Side-chain replacements in a nanobody modelled against a DUF1499 protein

The site examined here posed a problem of mixed chemistry. Its largely helical surface placed acidic side chains beside small and aliphatic ones, so a binder had to accommodate charge and cover nonpolar patches within the same area. The target was a DUF1499 domain-containing protein from Wenzhouxiangellaceae, and the binder was a nanobody, numbered here sequentially along its chain. All structures and changes in binding came from computation, not measurement.

Target sequence: MTEQEAELIMIKRTTNALIVALLLTGCTGMPEKNVDPDTVTELARCPSSPNCVSSADPDDSHFISPITIQGDPDAAWQTLQEILAADRSFKITASAEHYLRAEATTRILRFTDDVEFLLKREPGRIDMRSASRIGYSDLGKNRKRLEGIRSDMIDAGVAVAPD

Starting nanobody: EVQLVESGGGLVQPGGSLRLSCAASGFTLSTYNMSWVRQAPGKGLEWVSYISGRSGTTNYADSVKGRFTISRDNSKNTLYLQMNSLRAEDTASYYCARILLRTFRILVWGQGTLVTVSS

Structure prediction before any mutation:
């Protein structure tokens, strides 16, 4: 291997690392409509406002347990999509093999909340996030929404209750 | 394409028995909790029974407990409802379904099979 070939390989690796880092910084706390759903590897933490819950947030006031999958992760993932599609309050806005984003709206007030799911086949869980776009307090709406989806996944036979 | 096809309905006298079948295609029955639901003429849907996909645990509505038995044959990908000691009030269209019991939303169901219990 020549010195020039080693330098070229090192340059390519450095460039790829910088590109990945820049893409990841664009995901902190923002709903990113332009983010390629195939590139999402983790969900964002919540901002300080109480209208957000996330499986990725270590703060108890924002934390929500992931869905624990029972059985085939791909069947659980398909079932989640069916549950959202059967509920008129959801509009799926991005979908990939392991990541799904939806908008949730109430019929009366037309507030839009951003809802995200990330499938982790090992050890078999679905991370969840739900956050309001506007306002400060959500009166527990985002948490109640995600716990309802968990219950539906359990009813379908593809998830178990958290410990 | 996901499909559920019910069969085995018909006319039966009170006290009689009938076995319903539900052939599934496009998915594996044992992956999901599966239910029978029914709709009597002019009435709403009533959940009848379910079988858990993983464990095979069964559960029944009080109105049919002790008379109906849900089962499945995984090698044929087929769900069954054995109905014994039939009563006039069991007259309904019967559907096998994947249903969310918390919200009573049906994700997948068939076209149904009619059971008529009359003298």
């Amino acid at each position: 291997m020549t010195e020039q070939e080693a330098e070229l390989i090192m340059i390519k690796r450095t460039t790829n690392a910088l590109i990945v880092a820049l893409l990841l910084t664009g995901c902190t706390g923002m709903p990113e409509k332009n983010v390629d759903p195939d590139t999402v590897t983790e969900l964002a933490r919540c901002p300080s406002s109480p209208n957000c819950v996330s499986s990725a947030d270590p703060d108890d006031s924002h934390f929500i347990s992931p869905i624990t999958i029972q059985g085939d992760p791909d069947a659980a993932w398909q079932t989640l999509q069916e549950i959202l599609a059967a509920d008129r309050s959801f509009k799926i806005t991005a979908s990939a093999e392991h990541y799904l984003r939806a908008e949730a709206t109430t019929r009366i007030l037309r507030f839009t909340d951003d809802v995200e799911f990330l499938l982790k086949r090992e050890p078999g869980r679905i991370d969840m996030r739900s956050a309001s776009r506007i306002g400060y307090s959500d009166l527990g709406k985002n948490r109640k929404r995600l716990e309802g989806i968990r219950s539906d996944m359990i009813d379908a036979g593809v998830a178990v209750a958290p410990d | 394409e996901v499909q559920l096809v019910e069969s085995g309905g018909g006319l039966v006298q009170p006290g009689g028995s009938l076995r319903l079948s539900c052939a599934a295609s496009g998915f594996t029955l044992s992956t999901y909790n599966m239910s029978w639901v029914r709709q009597a003429p002019g009435k709403g849907l009533e959940w009848v029974s379910y079988i858990s996909g993983r464990s095979g645990t069964t559960n029944y509505a009080d109105s049919v407990k002790g008379r109906f038995t849900i089962s499945r044959d995984n090698s044929k990908n087929t769900l069954y409802l054995q109905m014994n000691s039939l009563r006039a009030e069991d007259t309904a269209s019967y559907y096998c379904a994947r249903i969310l019991l918390r919200t009573f939303r049906i994700l997948v169901w068939g076209q149904g099979t009619l059971v008529t219990v009359s003298s």

In the starting model, the nanobody's CDR3 loop met two target helices, one bearing E82 and I83 and the other G148, D152 and D155. CDR1 lay against target A75 and the stretch from D155 to V158, while CDR2 reached Q70. Each round was made from, and compared with, the parent sequence, meaning the best design up to that point.

Round 1 introduced L101H and L107Y in CDR3, and the variant was expected to bind less tightly than the parent sequence. H101 kept the backbone hydrogen bond to target D155. Where L107 had rested on target I83, the larger tyrosine also covered T79 and E82, but the pose shifted and the binder's Y32 moved from A75 to T79. The broader contact brought no net benefit, and the parent was retained.

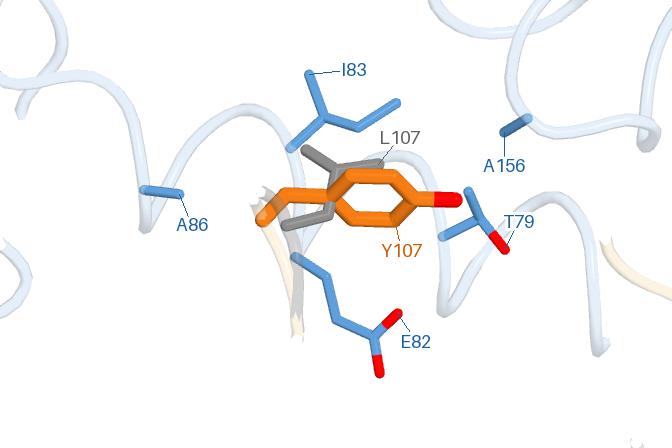
L107Y near target T79, E82 and I83, with the old binder laid onto the new pose (old side chain gray, new side chain orange, target residues blue). Dashes in these pictures mark polar contacts in a single prediction; some don't hold up in repeat predictions, and the text doesn't count them.

Round 2 combined S30G in CDR1 with R105K in CDR3, and the predicted effect was to reduce binding. Position 30 had no stable contact in either form. Lysine preserved the salt bridge to target D87 but lacked the packing that arginine had made there. Losing the flat guanidinium group may have mattered, as may the flexibility added by glycine.

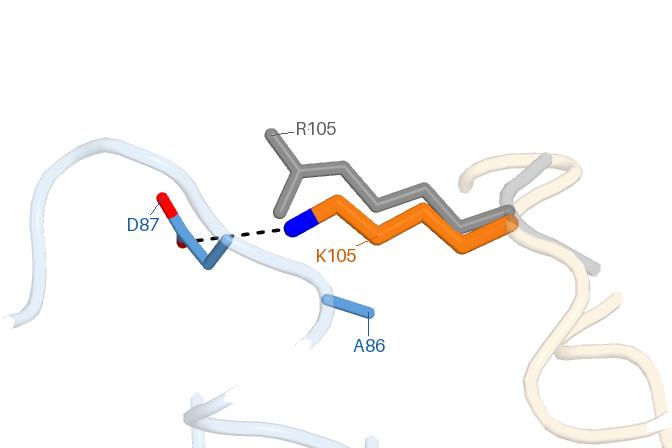
R105K beside target A86 and D87.

With Y32I in CDR1 and L101H in round 3, modelled recognition of the target was poorer. Y32 had lain against target A75 and V158, whereas the shorter, branched isoleucine made no lasting contact, and the pose shifted. H101 again kept its backbone bond to D155. Lost nonpolar packing was a plausible cause, although the histidine could have contributed.

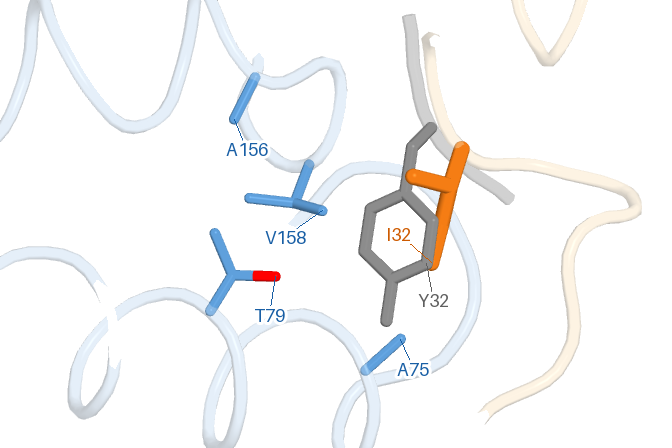
Y32I near target A75, T79 and V158.

Round 4 tested Y32N with L101K, by the model's reckoning a much weaker binder than the parent sequence. No reliable pose emerged, so new contacts could not be assigned. The pair removed the ring that had covered target A75 and V158 and put a charge in place of the leucine beside D155.

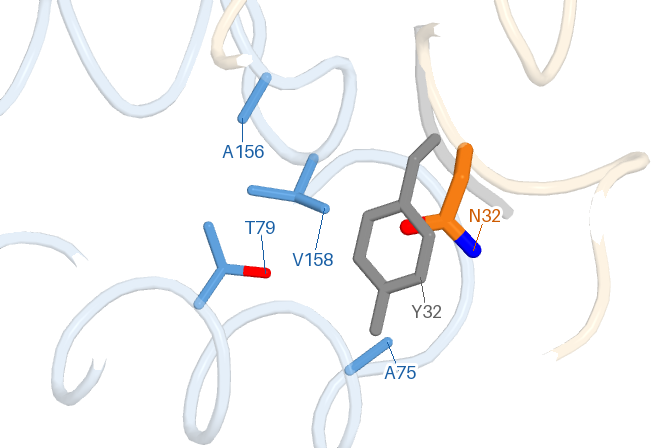
Y32N laid onto the earlier design's pose, near target A75 and V158.

Carrying R54Y in CDR2 and L100R in CDR3, the round 5 variant was predicted to attach far less firmly. Its placement on the target was uncertain. R54 had packed against target Q70, and L100 against I83 and D152. Arginine might seem a natural partner for D152, but a long, charged side chain may have fitted poorly into the space beside I83.

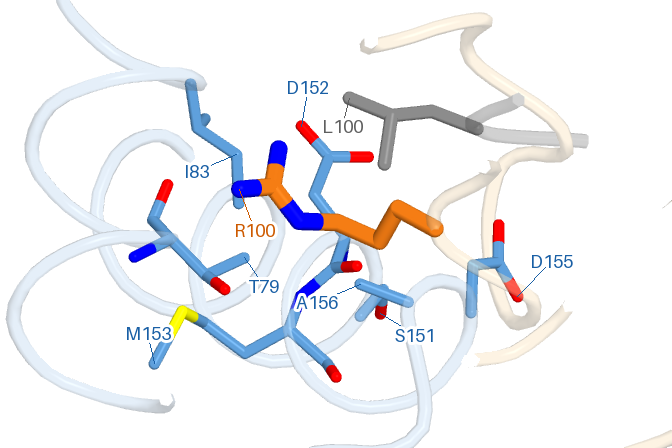
L100R laid onto the earlier design's pose, near target I83, D152 and D155.

In round 6, with R54H and the CDR3 replacement I99V, computed binding improved. Histidine packed on target Q70 as arginine had, and valine, like isoleucine, only grazed D155. These contacts did not explain the gain, and neither replacement was tested alone. Both were carried forward in the new parent sequence.

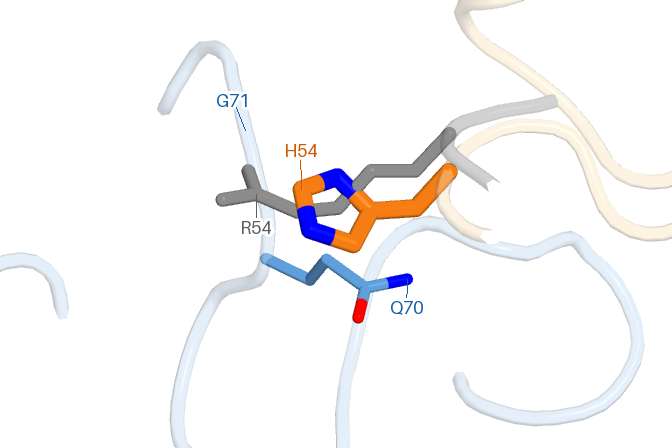
R54H beside target Q70 and G71.

Round 7 made L100I and T103I in CDR3, giving a variant expected to bind less tightly than the new parent. I100 packed on target I83, D152 and A156, just as L100 did in that parent, and position 103 remained at the fringe of D152. The binder's R105 even gained packing on A86. The contacts gave no clear reason for the decline.

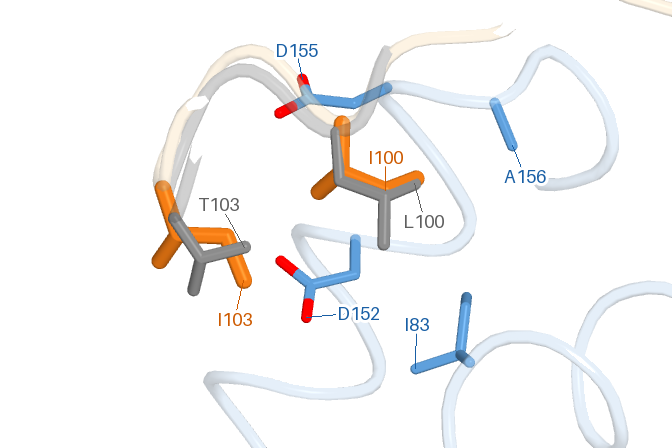
L100I and T103I near target I83, D152, D155 and A156.

Round 8 paired Y32Q with R102F in CDR3, and the computed result was a large reduction in binding. The model could not settle on a pose. In the parent, R102 formed a salt bridge with target D152, packed on G148 and hydrogen bonded to its backbone, and used its own backbone to bond to D155. Phenylalanine could supply neither the charge nor the side-chain hydrogen bond, and the Y32 ring on V158 was removed at the same time.

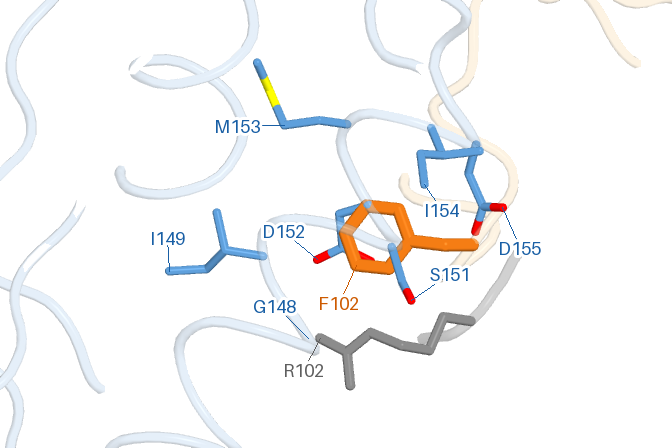
R102F laid onto the earlier design's pose, near target G148, D152 and D155.

With N33I in CDR1 and R102N in round 9, predicted recognition was far poorer. No dependable complex was obtained. N33 had hydrogen bonded to the target backbone at I154 and D155, near the end of a helix, where exposed carbonyls commonly accept such bonds. Isoleucine had no side-chain donor to offer, while asparagine at 102 lacked the reach and charge of arginine for D152.

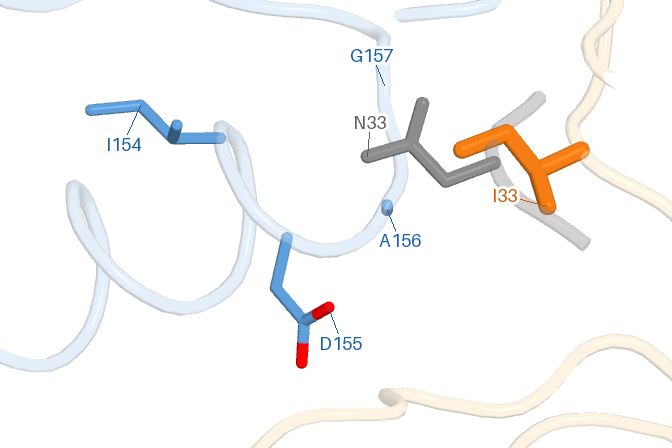
N33I beside target I154, D155, A156 and G157.

Round 10 combined Y32M with V99K, which the model rated a much weaker binder than the parent sequence. The pose was unresolved. Methionine replaced the ring on target V158, and lysine replaced a valine that scarcely reached D155. Position 99 may have served mainly to support CDR3, a role for which a charged residue could be unsuitable.

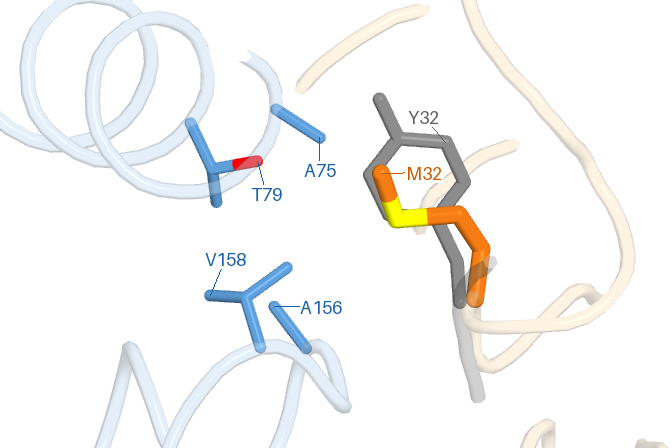
Y32M near target A75, T79 and V158.

Carrying Y32R and T103M, the round 11 variant was expected to attach much less firmly. It also lacked a trustworthy pose. T103 had only brushed target D152, so the more evident chemical change was a positive charge where Y32 had met nonpolar V158, though the two effects could not be separated.

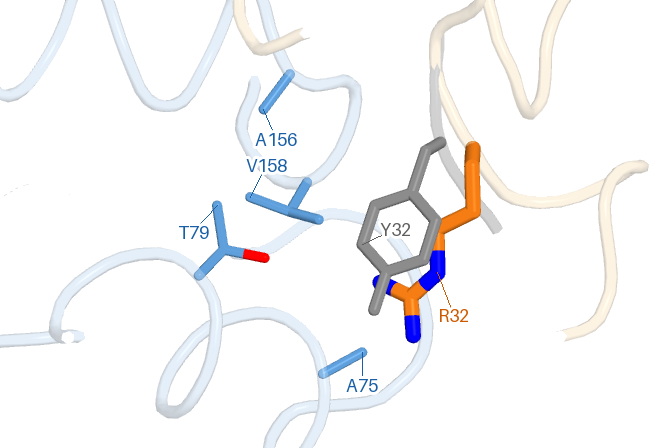
Y32R laid onto the earlier design's pose, near target A75, T79 and V158.

In round 12, with L100I and R105Y, predicted binding worsened. I100 kept contact with target D152 but lost I83 and A156. R105, which in this parent hydrogen bonded to the backbone of target A86, gave way to a tyrosine that only packed on that residue. Either loss could have contributed, although round 7 had shown that isoleucine need not lose those neighbours.

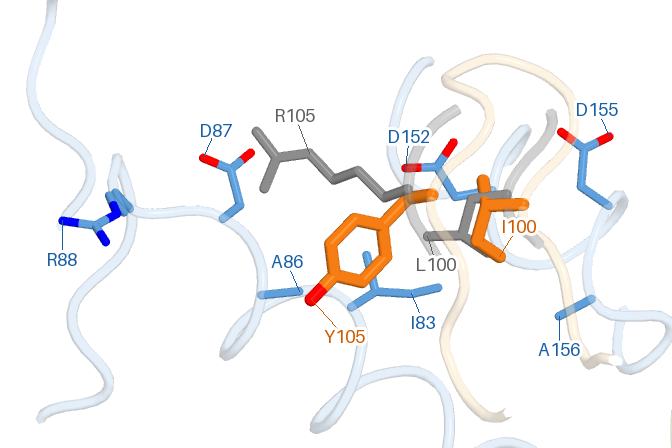
L100I and R105Y near target I83, A86, D152 and A156.

Round 13 introduced H54I and L107Y, and the variant was predicted to bind far less tightly than the parent sequence. It could not be placed with confidence. H54 had packed on target Q70, and L107 had made only a glancing contact with E82. Tyrosine at 107 had permitted a pose in round 1, so the purely aliphatic residue beside polar Q70, or the combination, may have been the difficulty.

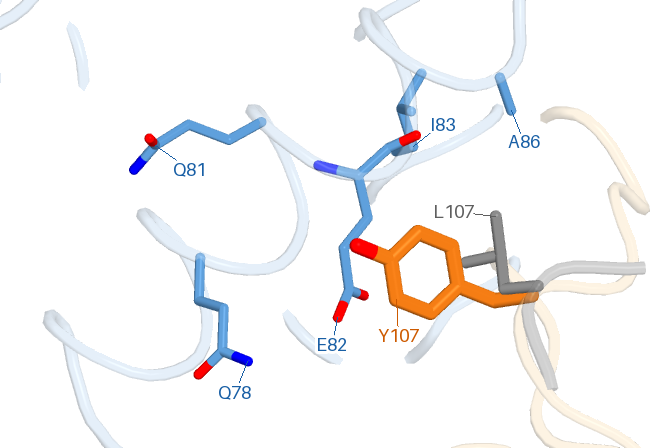
L107Y laid onto the earlier design's pose, near target E82, I83 and A86.

Round 14 paired Y32M with T103S, and the modelled effect was to reduce binding. M32 packed on target A75 and Q78 instead of V158, while position 103 moved from the edge of D152 to the edge of D155. The pose shifted, and despite some new packing, the binder lost the contact of N33 with G157 and the hydrogen bond from R102 to G148. Because methionine allowed a pose here, the larger loss in round 10 probably involved V99K.

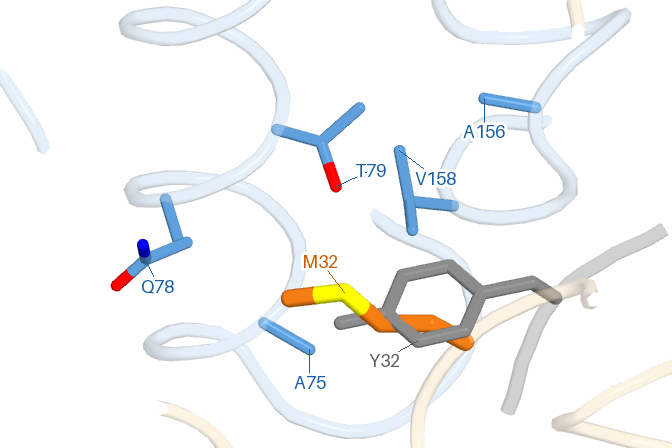
Y32M near target A75, Q78 and V158.

With Y32R and H54N in round 15, computed recognition was far poorer. R32 left target V158 to pack on A75 and hydrogen bond to Q78 and T79, and N54 added a hydrogen bond to the packing on Q70. As in round 14, however, the pose shifted, separating N33 from G157 and L100 from I83 and breaking the R102 bond to G148. The new polar contacts apparently did not compensate for this displacement.

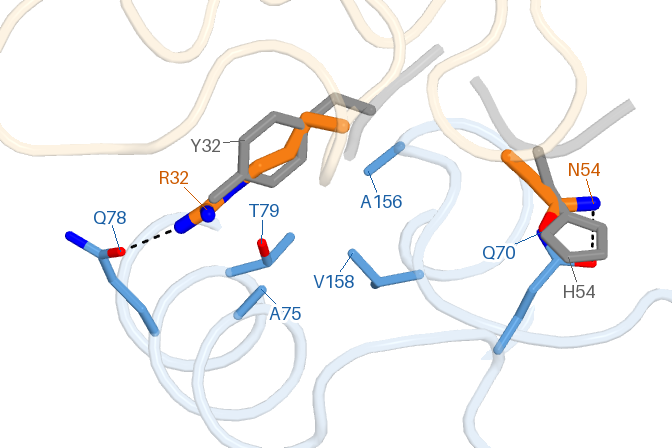
Y32R and H54N near target Q70, A75, Q78 and T79.

Round 16 tested V99F with L101F, by the model's reckoning a stronger binder than the parent sequence. F101 kept the backbone hydrogen bond to target D155 and added packing against that residue, while F99 remained marginal to it. The binder's L107 also took over contact with I83 from L100. The added packing offered a plausible explanation, but F99 may also have helped by shaping the loop. Both replacements entered the parent sequence.

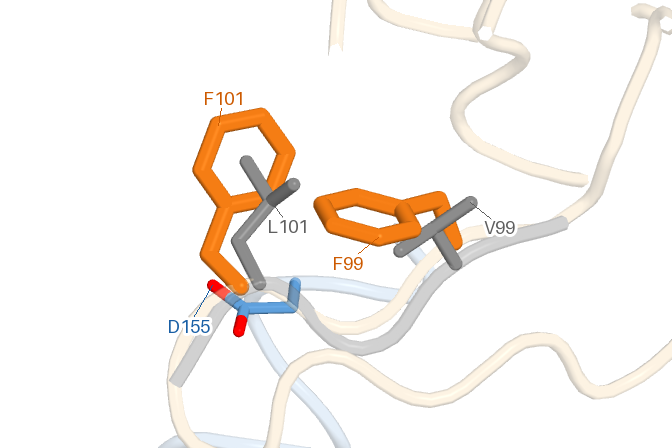
V99F and L101F beside target D155.

Carrying N33F and F99K, the round 17 variant was predicted to attach far less firmly. No credible pose was found. Phenylalanine could not reproduce the side-chain hydrogen bonding of N33 to the target backbone around I154 and D155, and lysine again displaced a hydrophobic residue at 99. The result echoed rounds 9 and 10 without isolating either cause.

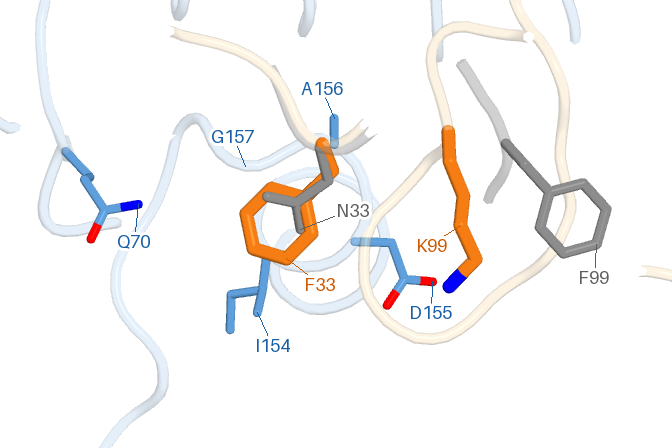
N33F and F99K laid onto the earlier design's pose, near target I154, D155, A156 and G157.

In round 18, with H54S and R102D, modelled binding worsened sharply. The binder's position was again undetermined. Serine offered less surface than histidine to target Q70. Aspartate reversed the charge of the residue that had paired with D152 and bonded to G148, and would probably have been repelled by this acidic helix.

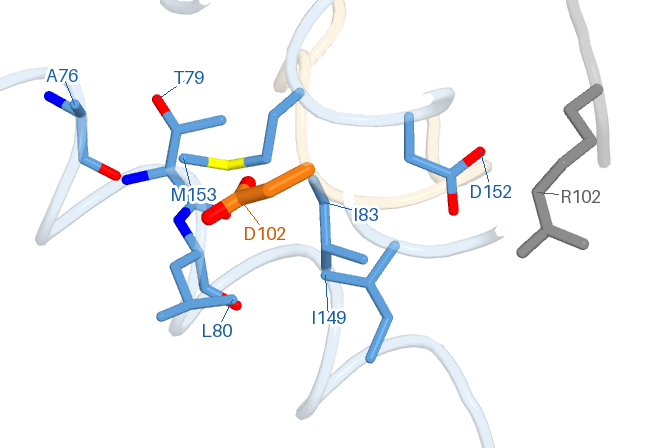
R102D laid onto the earlier design's pose, near target I83, I149 and D152.

The best design overall was the round 16 variant, which differed from the start by R54H, I99F and L101F. It had a confidently modelled interface and was predicted to bind far better than the starting nanobody.

Final nanobody: EVQLVESGGGLVQPGGSLRLSCAASGFTLSTYNMSWVRQAPGKGLEWVSYISGHSGTTNYADSVKGRFTISRDNSKNTLYLQMNSLRAEDTASYYCARFLFRTFRILVWGQGTLVTVSS

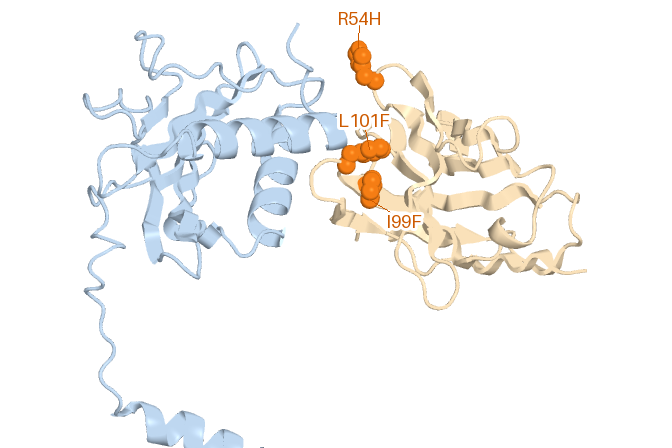
The whole final complex, with the target in pale blue, the binder in pale orange and the side chains that differ from the start as orange spheres.

Because replacements were always paired, preferences at single positions remained inferences. The predictions favored a binder that met the target's acids with arginine, R102 at D152 and R98 at E82, although the latter was never varied. They also favored hydrogen bond donors facing the target backbone: N33 at I154 and D155, R102 at G148, and R105 at A86. Around these, the preferred packing came from Y32 on target A75 and V158, H54 on Q70, L100 on D152, D155 and A156, F101 on D155, and L107 on I83, with a hydrophobic residue at 99.

The predictions argued against removing the binder's Y32 ring, placing a nonpolar side chain at 33, giving up the positive charge at 102, or putting basic residues at 99 to 101 simply because target acids lay nearby. Every variant that gained contacts while shifting the pose was predicted to bind less well, and added packing was favored when the N33 and R102 interactions stayed in place.